# A minibinder for a probable molybdenum cofactor guanylyltransferase

The starting design is a 67-residue minibinder that lays two helices against a probable molybdenum cofactor guanylyltransferase. Nothing here comes from measurement; all structures and outcomes are computed predictions.

Starting design: MTEDEREFLEKLQKFVRAMIGQPKLIAKLQKENTPKARELVPVHLRGMLEDREKFMRDLREFLKRQQ

Target: MKNTITAFILAGGKSQRMGTDKGLLPLNGKPFVSHICEAVSPIVGENIVIVSSNTDYDFLGYTRIEDIIKDKGPVGGIYTALQQSKTKLNFVLSVDAPLVTTELLLWILENHSESFLMTQVQANDKSYPLIAIYDQSVVTVFEENLRNDQLRLRRVRDEVAHQTIVVPEKWNDQVQNINTQEEYQKIIS

Here is the predicted structure of the unmutated complex.
Amino acid sequence: MKNTITAFILAGGKSQRMGTDKGLLPLNGKPFVSHICEAVSPIVGENIVIVSSNTDYDFLGYTRIEDIIKDKGPVGGIYTALQQSKTKLNFVLSVDAPLVTTELLLWILENHSESFLMTQVQANDKSYPLIAIYDQSVVTVFEENLRNDQLRLRRVRDEVAHQTIVVPEKWNDQVQNINTQEEYQKIIS
Amino acid sequence: MTEDEREFLEKLQKFVRAMIGQPKLIAKLQKENTPKARELVPVHLRGMLEDREKFMRDLREFLKRQQ
């Protein structure tokens, strides 16, 4: 049977603090994006889509799509993903968090309640709307907010019936966003 | 076609796309020749090898099921 869930990997490189496209940085001999694809593929199979304008990601062999509306940050990326998705449930994952594992992602899926249209994780008193499952139907909320030039993902999320689940302490390191050279040096050492 | 054949064709399509994209990225990195690009070339060369090995396993498994 085909998988009933799609994974969208947001690889939009607007940050220049790292000096290169973050998803292409090596970690243990593989790019960040490859770690995320390997983590999610046991759950979604080949149903992985890269959201990026950077053709360098074509080395992965997955379908790559570009934002329908350019320069709208992660709100624009999620809108693009959900507009093109053919599945009810969708992982939305960022290349910023290369340490996610299959066990964490499966746990998110298992704890997603159909009473909510979005489920994100929380760790260390921070929520992570780009380590999350989104119901495709929230695309209309994203469209409306883009029309009103609302680009803050947390503000758009607040208009959606959403669930926040606290990761078990053993997985706190997996949700870490890597945003600085210092943070990167810590995970490769 | 069967579901098994369709699933294999999806793996084949993914492999073909990767074989087009991987040499382009490696060539770009070699031409750039910055310290960071030089660090990344072996990463992508190993990835290319691993992708070929995985596809060969998928192909052998598919052919075995056709017997």

On the binder's first helix, Lys11 rests against target Glu46, while Lys14 and Arg17 hydrogen-bond to the target backbone at Leu60 and Gly61, respectively. Further along, binder Gln22 and Leu25 meet target Phe59, and binder Lys28 forms a salt bridge with target Asp56. On the second helix, Lys36, Leu40 and Val43 lie against the target's loop residues Thr20, Pro26 and Pro31, in that order, and binder His44 also reaches Phe59. All mutations are in the binder.

## 1. Val43→Ala + Lys54→Glu

Q: In your view, is the Val43→Ala + Lys54→Glu variant a gain or a loss for binding?

A: A large predicted loss, so the starting design stays. Val43 covers target Pro31, whereas Lys54, later in the second helix, has no lasting contact. The variant cannot be placed reliably on the target. Shrinking the valine plausibly costs nonpolar contact, but this pair does not separate the two effects.

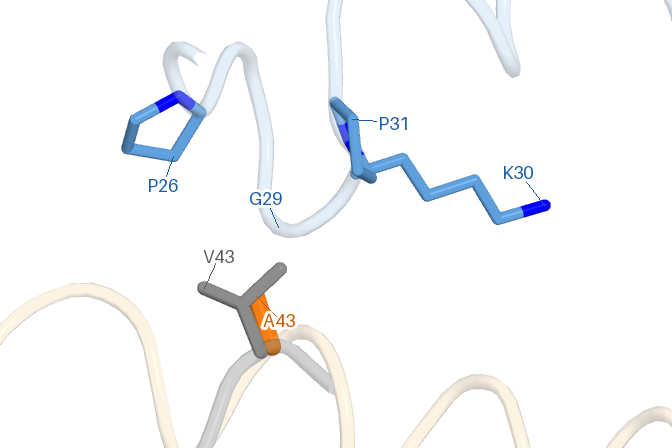
Val43→Ala overlaid on the earlier design's pose, with the old side chain gray, the new one orange, and target Pro26, Gly29, Lys30 and Pro31 blue. Only one of the repeated predictions is pictured each time, with dashes for its possible hydrogen bonds; the discussion ignores those that don't recur across predictions.

## 2. Arg6→Pro + Glu50→Arg

Q: Would the Arg6→Pro + Glu50→Arg variant bind better or worse than the starting design?

A: Far worse, by prediction, and both mutations are dropped. Arg6 makes no consistent contact, Glu50 only grazes target Lys30, and the variant has no dependable pose. Proline may disturb the first helix, and arginine on the second may repel Lys30; either could be responsible.

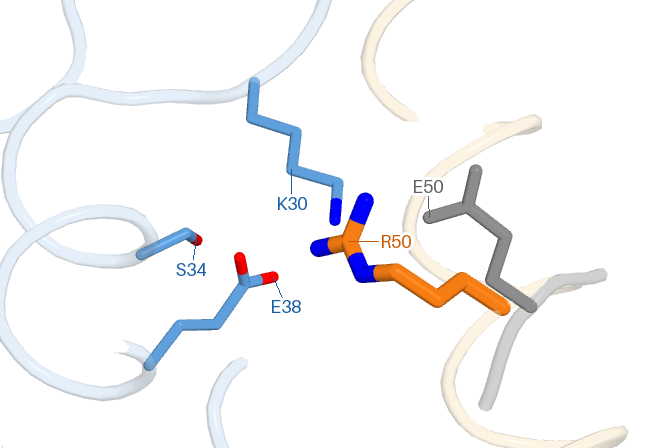
Glu50→Arg overlaid on the earlier design's pose, with target Lys30, Ser34 and Glu38.

## 3. Lys11→Gln + Glu39→Asp

Q: What happens to affinity when Lys11→Gln + Glu39→Asp is introduced?

A: Predicted affinity falls sharply, and the starting design stands. Lys11 lies against target Glu46, and Glu39, on the second helix, brushes target Pro26. Glutamine removes a positive charge beside an acid, while aspartate shortens the reach toward the proline. Either might matter, and where the variant would sit is uncertain.

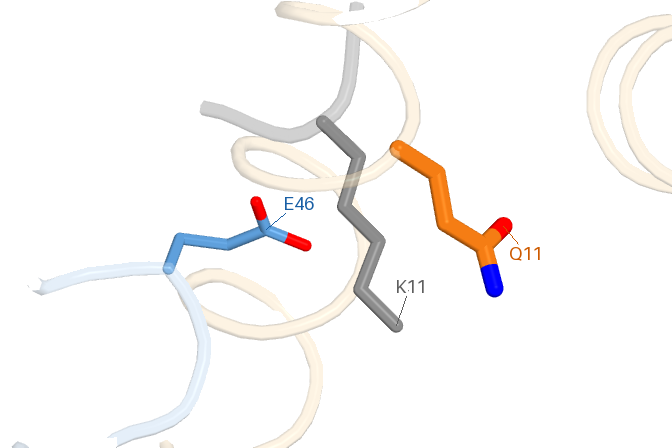
Lys11→Gln overlaid on the earlier design's pose, with target Glu46.

## 4. Glu10→Leu

Q: Suppose Glu10→Leu is introduced. What happens to binding?

A: It is expected to improve, making this the best design so far. Neither residue holds a steady target contact from this first-helix position, so direct packing does not explain the gain. Elsewhere, binder Arg17 moves its hydrogen bond from the backbone of target Gly61 to target Thr63, and binder Gln22 bonds to the backbone of target Phe59. Removing a negative charge near target Glu46 may help the helix settle.

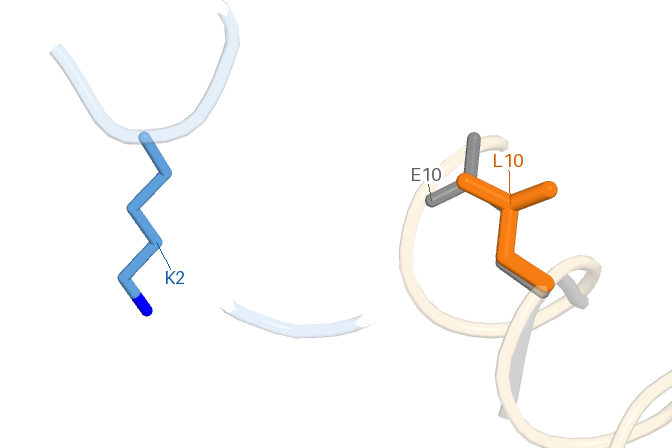
Glu10→Leu, with target Lys2.

## 5. Lys14→Arg

Q: Would Lys14→Arg disrupt binding to the target?

A: No, it greatly enhances predicted binding and is carried forward with Leu10. Like lysine, arginine bonds to the backbone of target Leu60 and lies against Gly61 and Tyr62. It also forms a salt bridge with target Glu46, probably because its longer side chain and broad charged tip can span both sites. Binder Lys36 meanwhile loses touch with target Leu25.

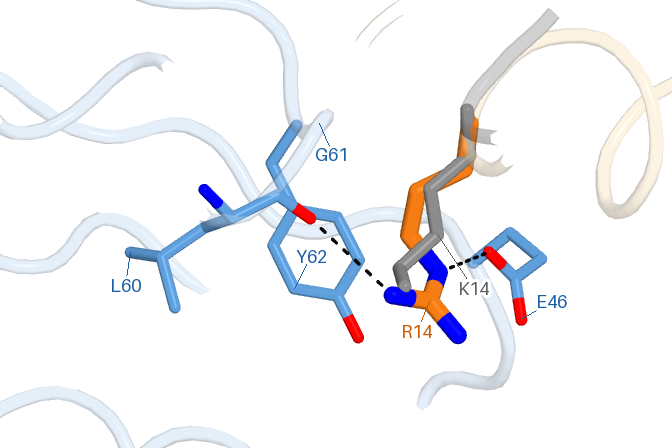
Lys14→Arg, with target Glu46, Leu60, Gly61 and Tyr62.

## 6. Gly21→Ala + Lys36→Ile

Q: Would you call Gly21→Ala + Lys36→Ile a gain or a loss for binding?

A: A predicted gain, and both mutations join the best design so far. Gly21 only skims target Asp58 and Phe59, whereas alanine rests on Asp58 and generally suits a helix better. Lys36 by now has no stable contact, but isoleucine settles against target Thr20 and Pro26, whose carbon surfaces suit a nonpolar partner. Binder Val43 gains contact with target Gly29, and binder Arg14 leans onto Glu46 while losing its bond to Leu60. Neither mutation can be credited alone.

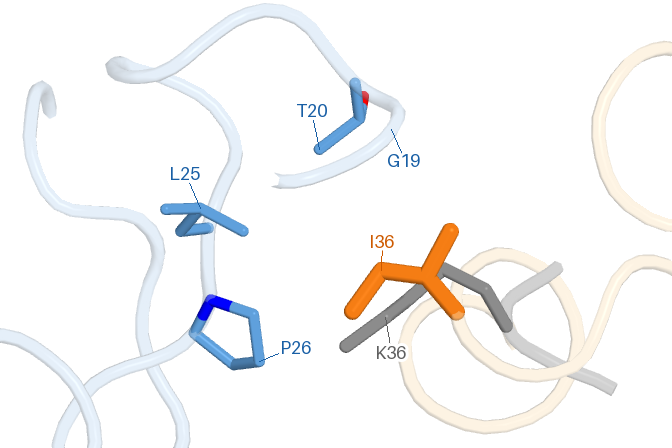
Lys36→Ile, with target Gly19, Thr20, Leu25 and Pro26.

## 7. Val43→His

Q: Would the Val43→His variant bind better or worse than the best design so far?

A: Worse, as modelled, so valine stays. Histidine keeps valine's contacts with target Gly29 and Pro31 and adds Lys30. Binder Leu40 now reaches Pro31, and binder Arg14 trades its packing against target Glu46 for hydrogen bonds to Leu60 and Tyr62. These contacts do not readily explain the loss; a larger, polar ring may fit the loop less comfortably.

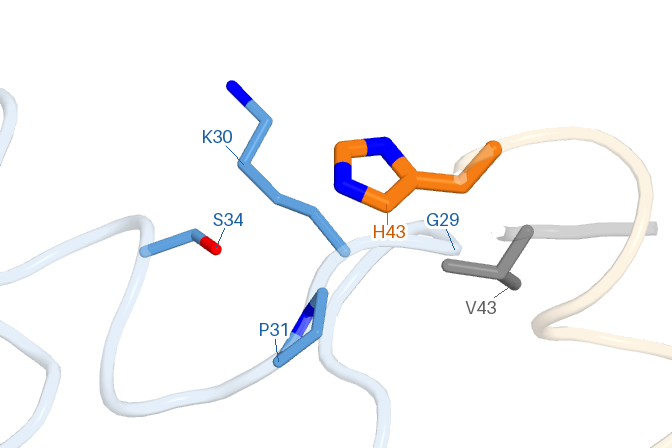
Val43→His, with target Gly29, Lys30, Pro31 and Ser34.

## 8. Arg14→Lys + Val43→Ala

Q: How does affinity respond to Arg14→Lys + Val43→Ala?

A: Computed affinity falls, and the pair is set aside. Lysine still meets target Gly61 and Tyr62 but gives up the salt bridge and packing with Glu46. Alanine loses target Pro31 and scarcely reaches Gly29, although binder Leu40 picks up Pro31. Both mutations remove contacts, so both may contribute.

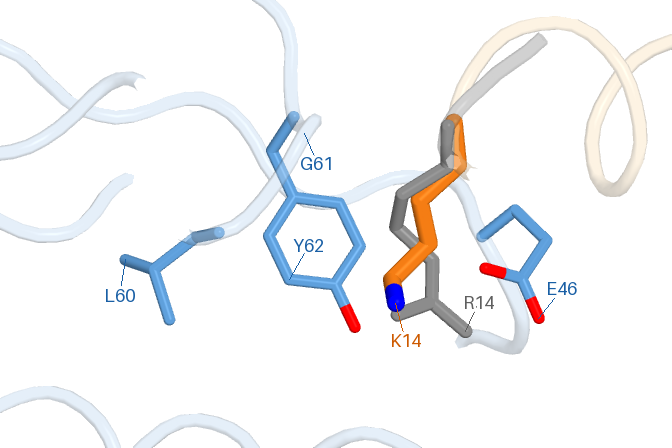
Arg14→Lys, with target Glu46, Leu60, Gly61 and Tyr62.

## 9. Arg14→Thr

Q: Suppose the binder carries Arg14→Thr. What happens to its binding?

A: Little change is predicted, and arginine is retained. Threonine stays against target Gly61 and Tyr62 and replaces the salt bridge to Glu46 with a hydrogen bond. Binder Ile36 gains contact with target Met18, while binder Lys28 loses its packing against Asp56. Since arginine and threonine both engage Glu46 and lysine does not, that link seems to matter more than positive charge itself.

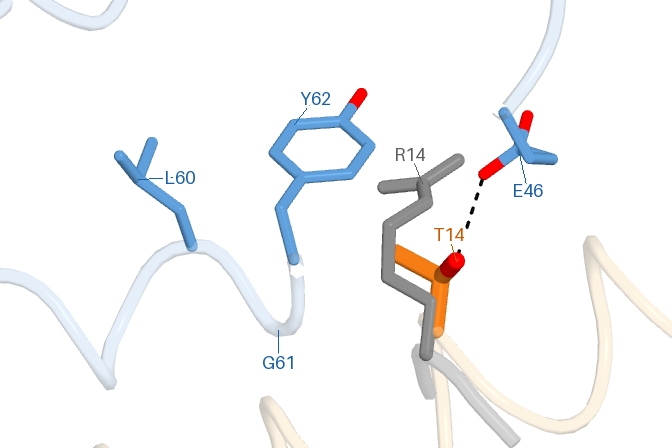
Arg14→Thr, with target Glu46, Leu60, Gly61 and Tyr62.

## 10. Gln22→Asn

Q: Would Gln22→Asn disrupt binding?

A: Yes, predicted binding is severely disrupted, so glutamine stays. From the first helix, Gln22 both lies against target Phe59 and hydrogen-bonds to its backbone. With asparagine, no trustworthy pose emerges. It offers the same amide on a chain one carbon shorter, which suggests that reach is critical here.

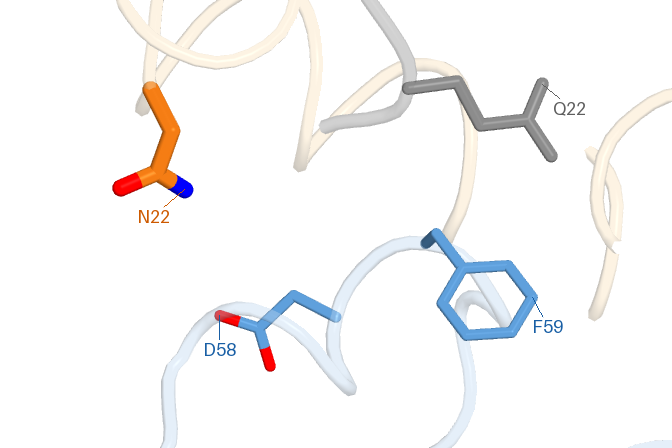
Gln22→Asn overlaid on the earlier design's pose, with target Asp58 and Phe59.

## 11. Val43→Ala

Q: Is Val43→Ala on its own a gain or a loss for binding, in your view?

A: A predicted loss, and it is not kept. Valine covers target Gly29 and Pro31, while alanine only brushes Gly29. No other contact changes, so the missing methyl groups are the likely cause. This mutation could therefore account for at least part of the losses in variants 1 and 8.

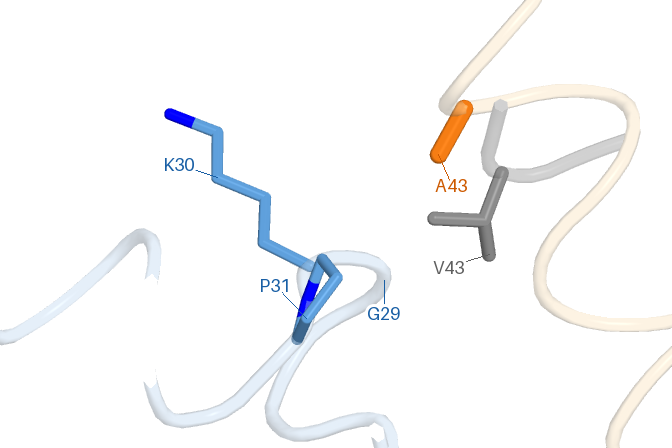
Val43→Ala, with target Gly29, Lys30 and Pro31.

## 12. Arg17→Leu + Ala18→Ile

Q: Would Arg17→Leu + Ala18→Ile bind better or worse than the best design so far?

A: Worse, by prediction, and neither first-helix mutation is kept. Leucine still touches target Gly61 but cannot make arginine's hydrogen bond to Thr63. Ala18 lightly touches the target from Asp58 to Gly61, whereas isoleucine presses on Leu60. Binder Gln22 loses its bond to Phe59, and binder Arg14 leaves Glu46 to bond with target Leu60 and Tyr62. Added bulk may shift the helix, though the loss of arginine could matter as much.

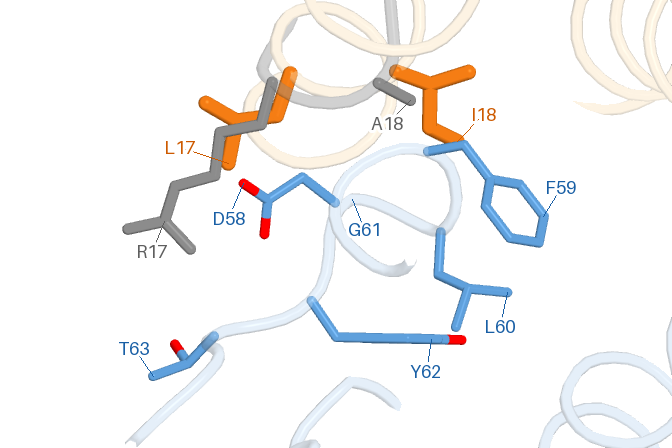
Arg17→Leu + Ala18→Ile, with target Asp58, Phe59, Leu60, Gly61, Tyr62 and Thr63.

## 13. Leu10→Phe + Lys11→Asp

Q: What happens to affinity when Leu10→Phe + Lys11→Asp is introduced?

A: Modelled affinity falls steeply, and the pair is dropped. In the best design so far, both Leu10 and Lys11 rest against target Glu46. Phenylalanine preserves its contact, but aspartate puts a negative charge beside that acid. Repulsion is the likeliest explanation, although a cost from the larger ring cannot be excluded.

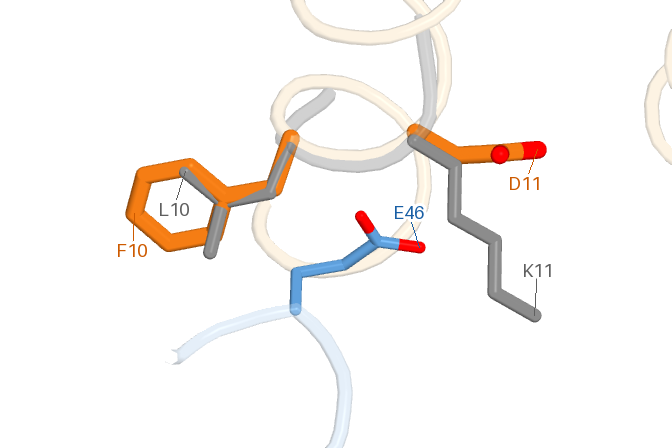
Leu10→Phe + Lys11→Asp, with target Glu46.

## 14. Leu10→Gly

Q: Suppose Leu10→Gly is introduced. What becomes of binding?

A: Hardly any change is expected, and leucine stays. Glycine all but loses leucine's contact with target Glu46, so that packing appears to add little. The gain in variant 4 may thus owe more to removing glutamate than to adding leucine.

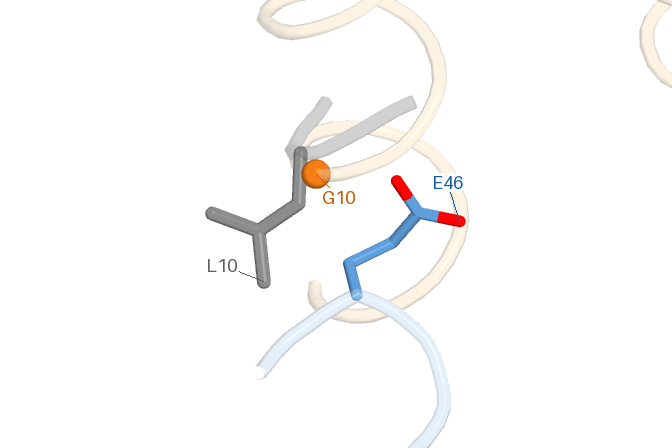
Leu10→Gly, with target Glu46.

## 15. Val43→Arg

Q: Would Val43→Arg disrupt binding to the target?

A: Yes, predicted binding weakens, and valine is retained. Arginine keeps the contact with target Gly29 but loses Pro31. A long, charged chain seems a poor substitute for a compact nonpolar one against the proline ring.

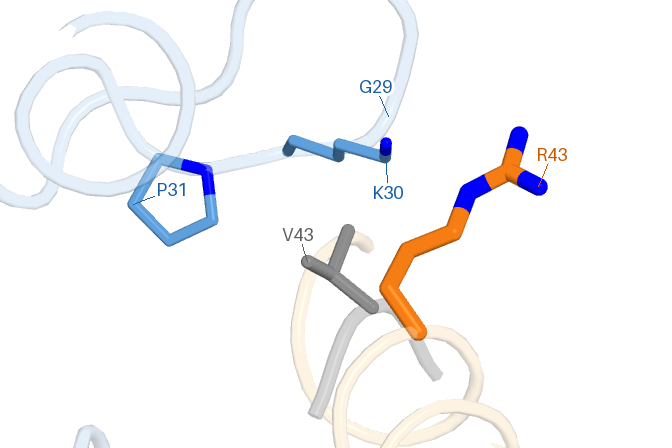
Val43→Arg, with target Gly29, Lys30 and Pro31.

## 16. Val43→Glu

Q: Would you judge Val43→Glu a gain or a loss for binding?

A: A large predicted loss, and it is not kept. Valine's seat on target Gly29 and Pro31 gives way to no reliable pose. Although target Lys30 is nearby, pressing a carboxylate against a largely nonpolar spot probably costs more than any charge attraction returns.

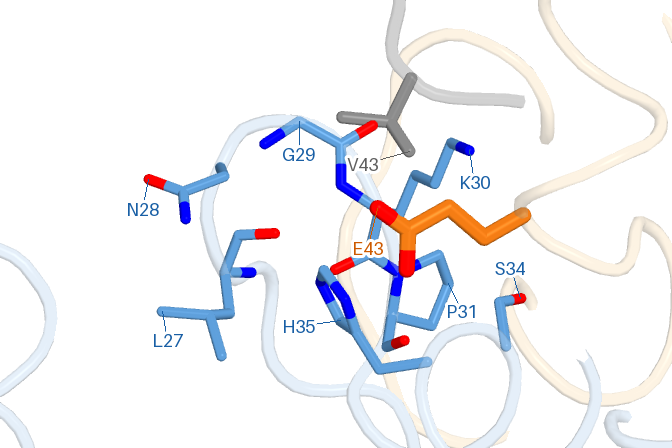
Val43→Glu overlaid on the earlier design's pose, with target residues including Gly29, Lys30 and Pro31.

## The best design and what the target wants

The best design overall is variant 6, which carries Glu10→Leu + Lys14→Arg + Gly21→Ala + Lys36→Ile. It is predicted to bind far better than the starting design, and its interface is modelled with confidence.

Final design: MTEDEREFLLKLQRFVRAMIAQPKLIAKLQKENTPIARELVPVHLRGMLEDREKFMRDLREFLKRQQ

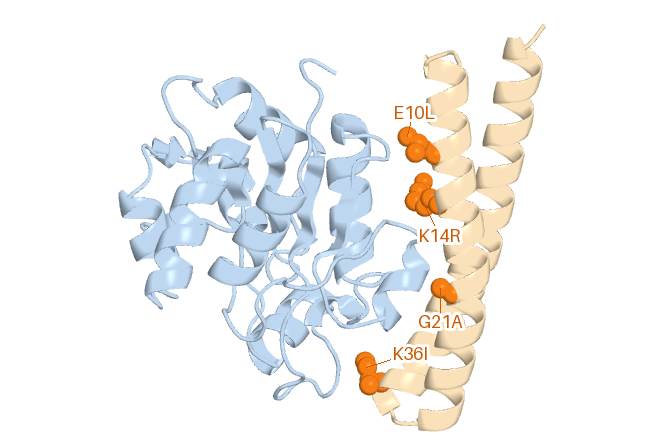
The whole final complex, with the target pale blue, the binder pale orange, and side chains that differ from the start as orange spheres.

On the binder's first helix, the predictions favor a residue at 14 that engages target Glu46 while covering Gly61 and Tyr62, as arginine and threonine both do. They favor glutamine at 22, long enough to reach the backbone of target Phe59, and no acid at 10. Paired mutations suggest, less firmly, keeping lysine at 11, arginine at 17 for target Thr63, and a small alanine at 18 and 21.

On the second helix, they favor compact, nonpolar valine at 43 against target Gly29 and Pro31. Isoleucine at 36 appears to suit target Thr20 and Pro26, though its gain is seen only together with Ala21. Binder Leu25, Lys28, Leu40 and His44 also line the interface, but no variant tests them.

The predictions argue against negative charge near target Glu46, a shorter amide at binder position 22, and a smaller, bulky polar or charged side chain at binder position 43.